Shaping an antibody Fv against L-rhamnose mutarotase

The target is L-rhamnose mutarotase from Burkholderia orbicola, an enzyme that interconverts the alpha and beta forms of L-rhamnose. The site spans helices, strands and loops, and mixes hydrophobic and charged side chains.

Target sequence: METIAFRMHLHPGKRDEYRRRHDAIWPELADALRAAGISDYWIFLDDDTHHLFAVLKRPADHRIAQLAETDVMRRWWAYMADLMATGPDGRPVEKALEPMFHLE

Starting Fv: VH: EVQLVESGGGLVQPGGSLRLSCAASGFDIFYSDMNWVRQAPGKGLEWVANIRGEDDSTYYVDSVRGRFTISRDNAKNSLYLQMNSLRAEDTAVYYCARTFHFMFSDDDHYFDYWGQGTLVTVSS VL: DIQMTQSPSTLSASVGDRVTITCRASQSISNKLAWYQQKPRKAPKLLIYKASLLKSGVPSRFSGSGSGTEFTLTISSLQPDDFATYYCQQAVSLPLTFGGGTKVEIK

Binder residues are marked VH or VL, unmarked residues belong to the target, and numbering runs sequentially along each chain. All structures and outcomes come from computed models of the complex, not from measurements. Each design is compared with the parent, the best design up to that point.

Problem: What does VH S105G, in CDR-H3, do?

Solution: The design ranks far better and becomes the parent. Glycine keeps the backbone hydrogen bond to E94 but gives up serine's side-chain bond to it and the contact with A96. Next door, VH F104 gains L33, L67 and M73, suggesting that a small, flexible neighbour lets the ring settle into this hydrophobic pocket.

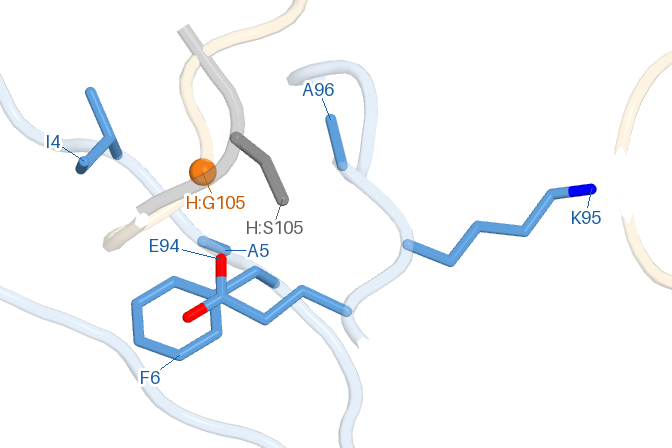
VH S105G near E94, K95 and A96, with the old side chain gray, the new orange and target residues blue. Throughout, dashed lines are the polar contacts of just the one model drawn; the text goes by what most predictions agree on, which may be fewer bonds.

Problem: How does VH G53Q/VL L53V, in CDR-H2 and CDR-L2, fare?

Solution: It ranks better, and both replacements are kept. Glutamine retains the backbone bond to K95, rests against that residue and adds a hydrogen bond to the E94 backbone. Valine touches Q66 as well as leucine's partner A65, while VH Y31 loses A85. Either replacement could account for the gain.

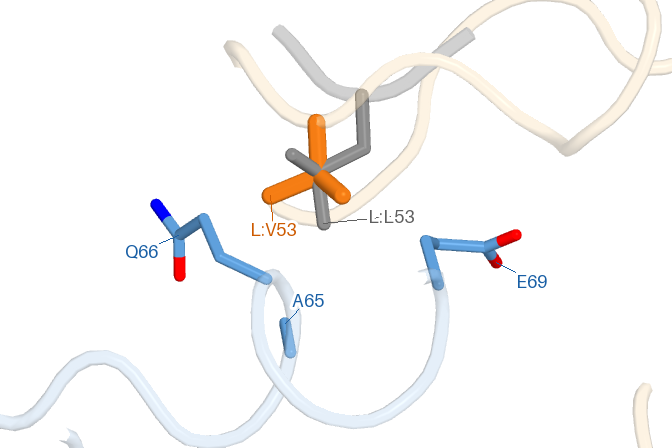
VL L53V beside A65, Q66 and E69.

Problem: What follows from VH F100D/VH M103S/VL L96V, in CDR-H3 and CDR-L3?

Solution: This design ranks better and takes over as parent. Phenylalanine and methionine both lie against R91; in their place, aspartate forms a salt bridge to it and serine a hydrogen bond, while still touching W77. Polar partners probably suit this arginine, although VH D100 sits near the like-charged D89, and VH R98 near R91. VL position 96 has no lasting target contact before or after, and the individual contributions are unresolved.

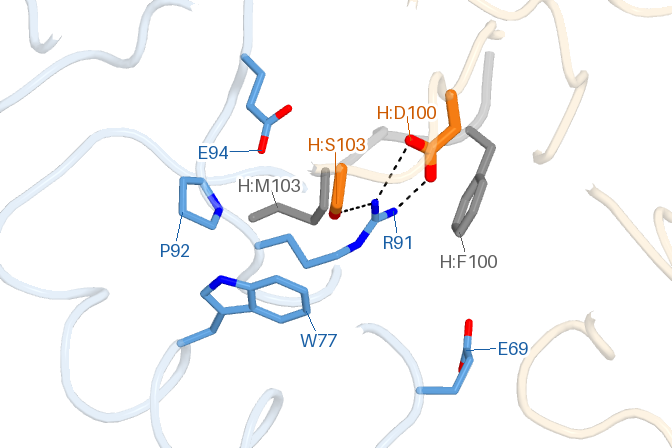
VH F100D/VH M103S with W77, R91 and E94.

Problem: What about VH R52E/VH D107K/VL A91G, in CDR-H2, CDR-H3 and CDR-L3?

Solution: It ranks worse, so the parent stays. Glutamate turns a like-charge approach to K95 into a salt bridge, lysine meets A96 as aspartate does, and VL position 91 remains off the target. These contacts do not explain the decline.

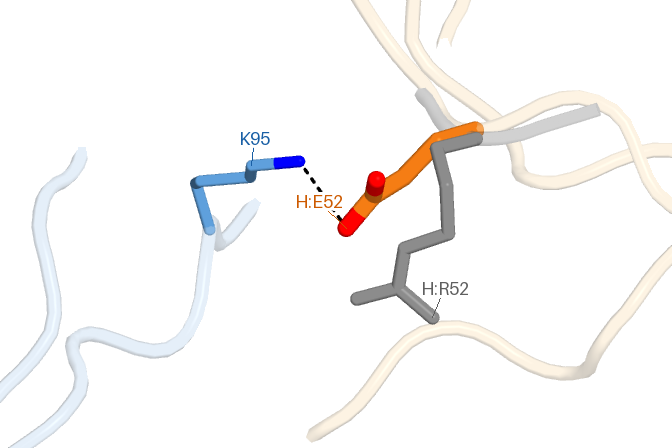
VH R52E next to K95.

Problem: Where does VH Y31E/VH H101L, in CDR-H1 and CDR-H3, rank?

Solution: Far worse, and it is dropped. In the parent, tyrosine lies against H9 and V93, while histidine has no stable partner. The new Fv cannot be placed reliably on the target, so there are no new contacts to interpret.

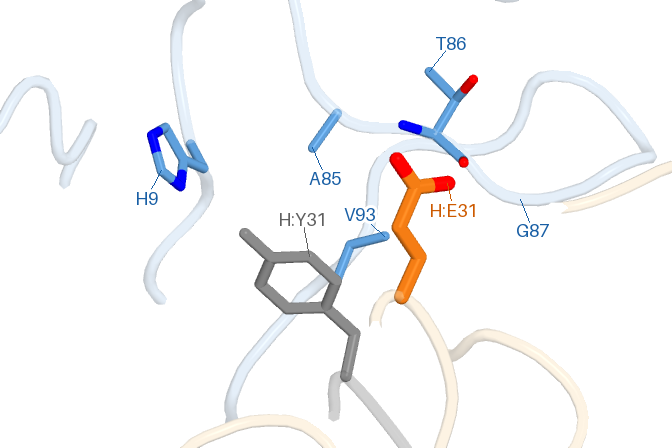
VH Y31E with H9, A85 and V93.

Problem: What happens with VH F27L/VH R52N/VH S103K, one in each VH CDR?

Solution: The design ranks far worse and is set aside. Leucine preserves the P88 contact, and asparagine only grazes K95, which arginine sits close to. Lysine loses serine's contacts with W77 and R91, merely brushing I64 and E94. A long, positive side chain near R91 is a plausible cause, though it is not tested alone.

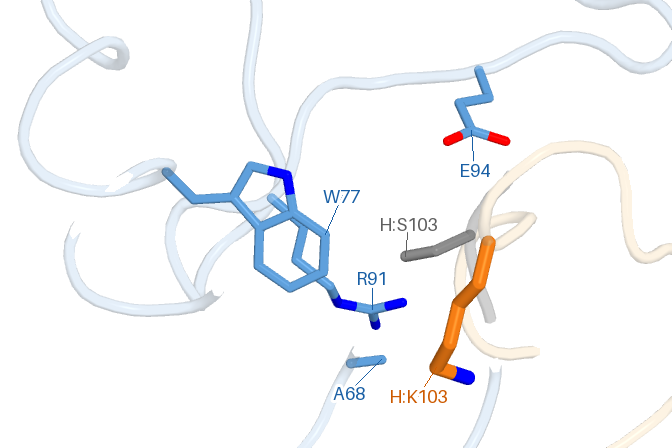
VH S103K among W77, R91 and E94.

Problem: How does VH H101L do by itself?

Solution: It ranks worse and is not kept. Unlike histidine, leucine leans steadily on R91. However, VL K55 now approaches that same positive residue, and VH D100 is no longer near D89. The added contact may come at the cost of a less favorable arrangement around R91.

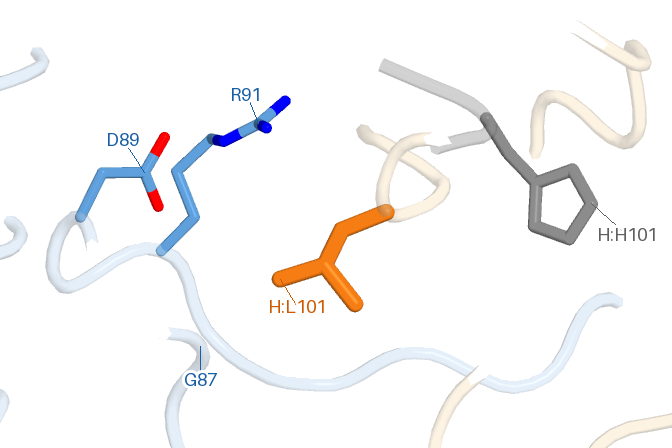
VH H101L near G87, D89 and R91, with the old binder laid onto the new pose.

Problem: What is the effect of VH T99E, in CDR-H3?

Solution: The result ranks worse, leaving the parent in place. Neither side chain engages the target consistently. VH H101 gains a hydrogen bond to the R91 backbone and VH R98 moves clear of R91, neither of which looks harmful. The cost may lie within the loop itself.

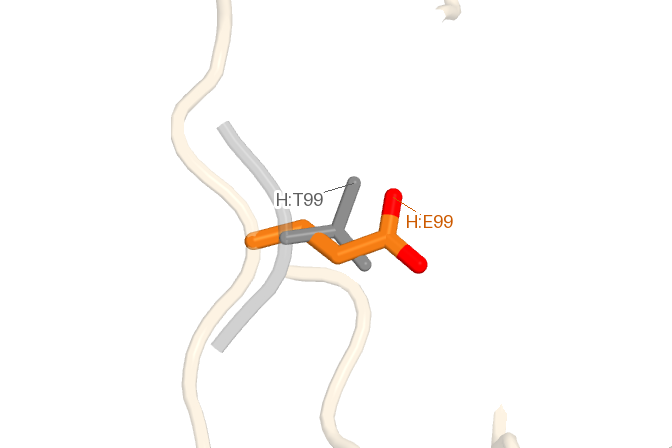
VH T99E, with no target residue close enough to draw.

Problem: How does the pair VH R52E/VH H101L compare?

Solution: It ranks worse and is discarded. Glutamate again swaps a like-charge approach for a salt bridge with K95, and leucine again picks up R91, with VL K55 nearby. The bridge is not enough to offset the loss seen with VH H101L alone.

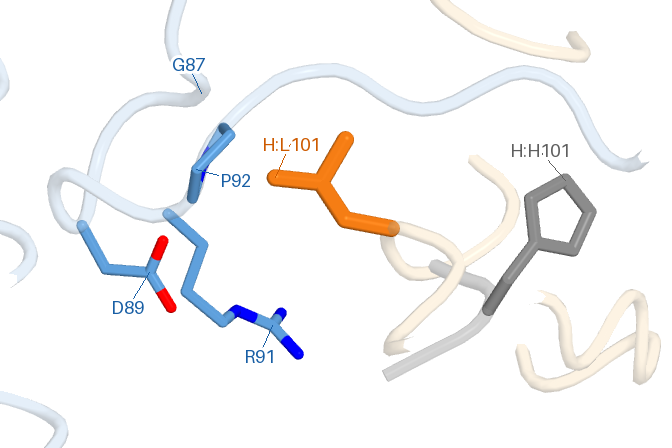
VH H101L by D89, R91 and P92, with the old binder overlaid on the new pose.

Problem: And VH Y31E/VH R52E/VH H101L together?

Solution: This too ranks worse, and the parent stands. VH E31 keeps V93 but loses H9, VH E52 hardly reaches K95, and VH L101 gains a backbone hydrogen bond to R91. VL V53 also loses Q66. The fall is smaller than for VH Y31E/VH H101L, so VH R52E appears to help in this setting.

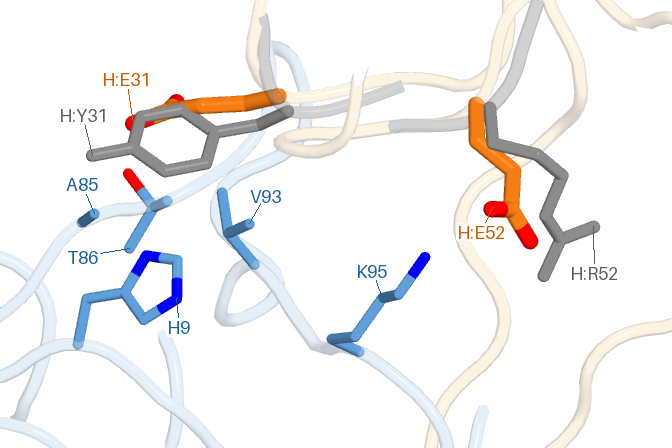
VH Y31E/VH R52E with H9, V93 and K95.

Problem: What comes of VH D107S/VL Y49D, in CDR-H3 and the VL framework?

Solution: The pair ranks far worse and is dropped. Serine retains only a faint contact with A96. Aspartate loses tyrosine's hydrogen bond to E69, and a short, negative side chain is probably a poor partner for that glutamate. VH S103 also parts from W77, and VL V53 from Q66.

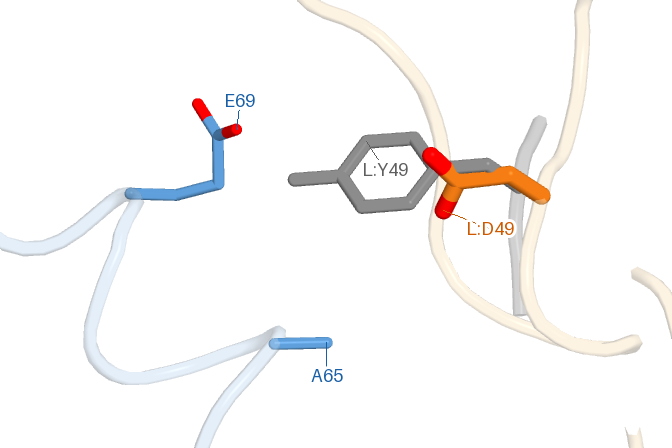
VL Y49D with A65 and E69.

Problem: How does VH S103K/VL V53T turn out?

Solution: It ranks far worse, and neither replacement is kept. The Fv shifts on the target, with lysine losing serine's hold on W77 and R91 and threonine losing valine's on A65 and Q66. VH F104 also loses L67, so the disturbance reaches the pocket.

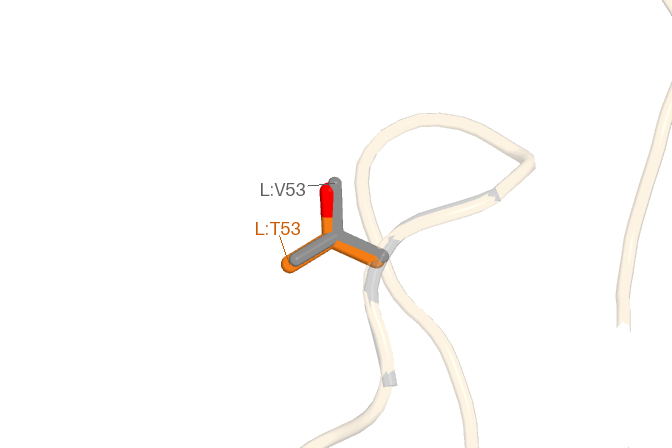
VL V53T, with the old binder laid onto the new pose and no target residue near enough to draw.

Problem: What does VH D100Y/VH F104V do in CDR-H3?

Solution: The design ranks far worse and is rejected. Tyrosine trades the R91 salt bridge for a hydrogen bond. Valine touches F6 and E94, and its backbone bonds to R58 instead of E94, but it loses the ring's contacts with L33, I38, Y41, I64, L67, M73 and W77. An underfilled pocket is a likely cause, and the lost charge pair may add to it.

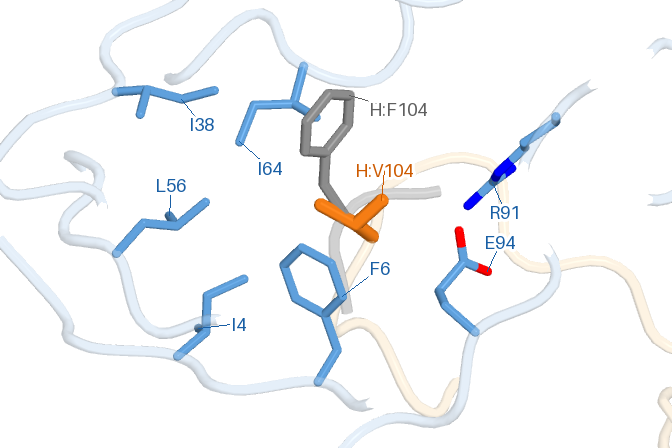
VH F104V with F6, I38, I64 and E94.

Problem: Where does VH R52I/VL V53T land?

Solution: It ranks far worse than the parent, which is retained. Isoleucine removes the positive charge near K95 but scarcely meets that residue. Threonine keeps A65 and loses Q66, and VH S103 loses its bond to R91. Both designs with VL V53T fall sharply, hinting that a hydroxyl is unwelcome there, but each carries another replacement.

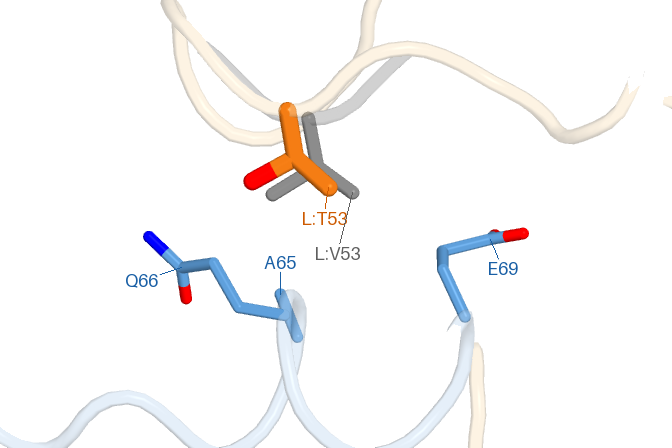
VL V53T beside A65, Q66 and E69.

Problem: What results from VH S103P/VH F104M?

Solution: A design that ranks worse and is not carried forward. Proline touches A68 instead of W77 and R91, and has no hydroxyl to offer. Methionine keeps the E94 backbone bond and reaches F6, I64 and M73, but misses the rest of the pocket. It seems only a partial substitute for the ring.

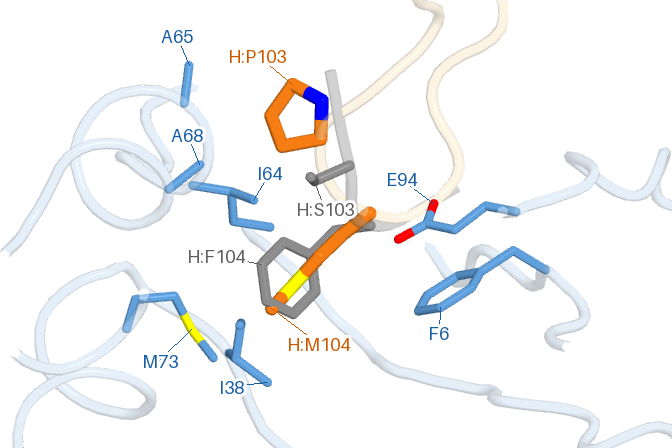
VH S103P/VH F104M with F6, I64, A68 and M73.

Problem: How does VH H101L/VH D107K/VL N31S, in CDR-H3 and CDR-L1, fare?

Solution: It ranks far worse and is dropped. Of these positions, only VH D107 steadily touches the target in the parent, at A96. The modelled placement of the new Fv is too uncertain for contacts to explain the loss.

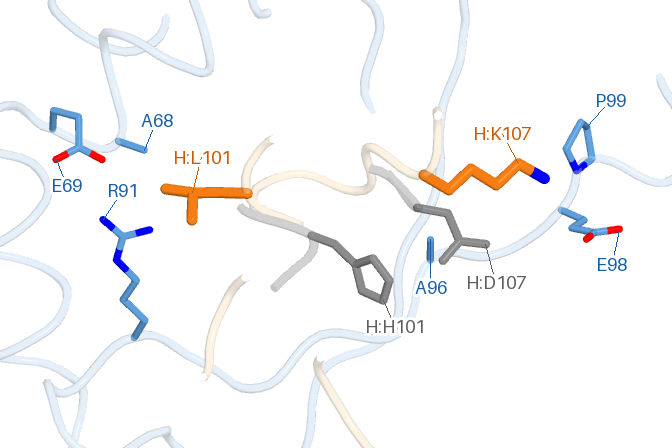
VH H101L/VH D107K with R91, A96 and E98.

The best design overall is VH G53Q/VH F100D/VH M103S/VH S105G/VL L53V/VL L96V. It ranks far better than the start, and its interface is predicted with moderate confidence.

Final Fv: VH: EVQLVESGGGLVQPGGSLRLSCAASGFDIFYSDMNWVRQAPGKGLEWVANIRQEDDSTYYVDSVRGRFTISRDNAKNSLYLQMNSLRAEDTAVYYCARTDHFSFGDDDHYFDYWGQGTLVTVSS VL: DIQMTQSPSTLSASVGDRVTITCRASQSISNKLAWYQQKPRKAPKLLIYKASVLKSGVPSRFSGSGSGTEFTLTISSLQPDDFATYYCQQAVSLPVTFGGGTKVEIK

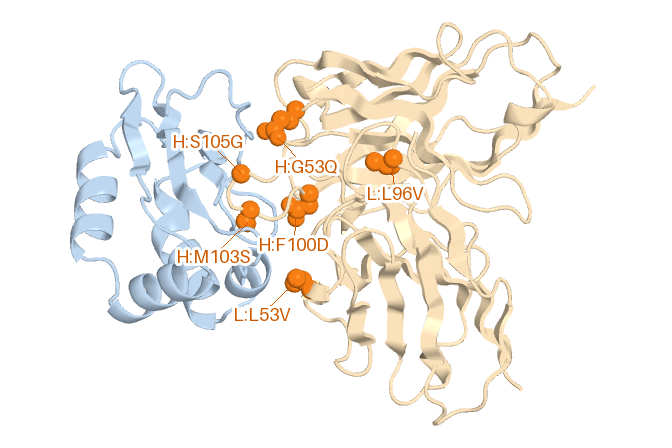
The whole final complex, with the target pale blue, the binder pale orange and side chains that differ from the start as orange spheres.

The predictions favor an interface centered on CDR-H3: phenylalanine at VH 104 to fill the hydrophobic pocket, glycine beside it at VH 105, and backbone bonds from both to E94. Around R91 they favor short polar partners, aspartate at VH 100 and serine at VH 103. Further out, the preferred design has glutamine at VH 53 along E94 and K95, a compact hydrophobic side chain at VL 53, and tyrosines at VH 31, against H9 and V93, and VL 49, bonded to E69. Salt bridges from VH E54 to R7 and VH D106 to R58 also feature, though neither is varied.

The replacements disfavored on their own are VH H101L and VH T99E. Combined replacements also argue, less directly, against removing the VH F104 ring, placing lysine at VH 103 or VH 107 or threonine at VL 53, and exchanging either tyrosine for an acid. An added salt bridge from VH 52 to K95 is no guarantee of better predicted binding.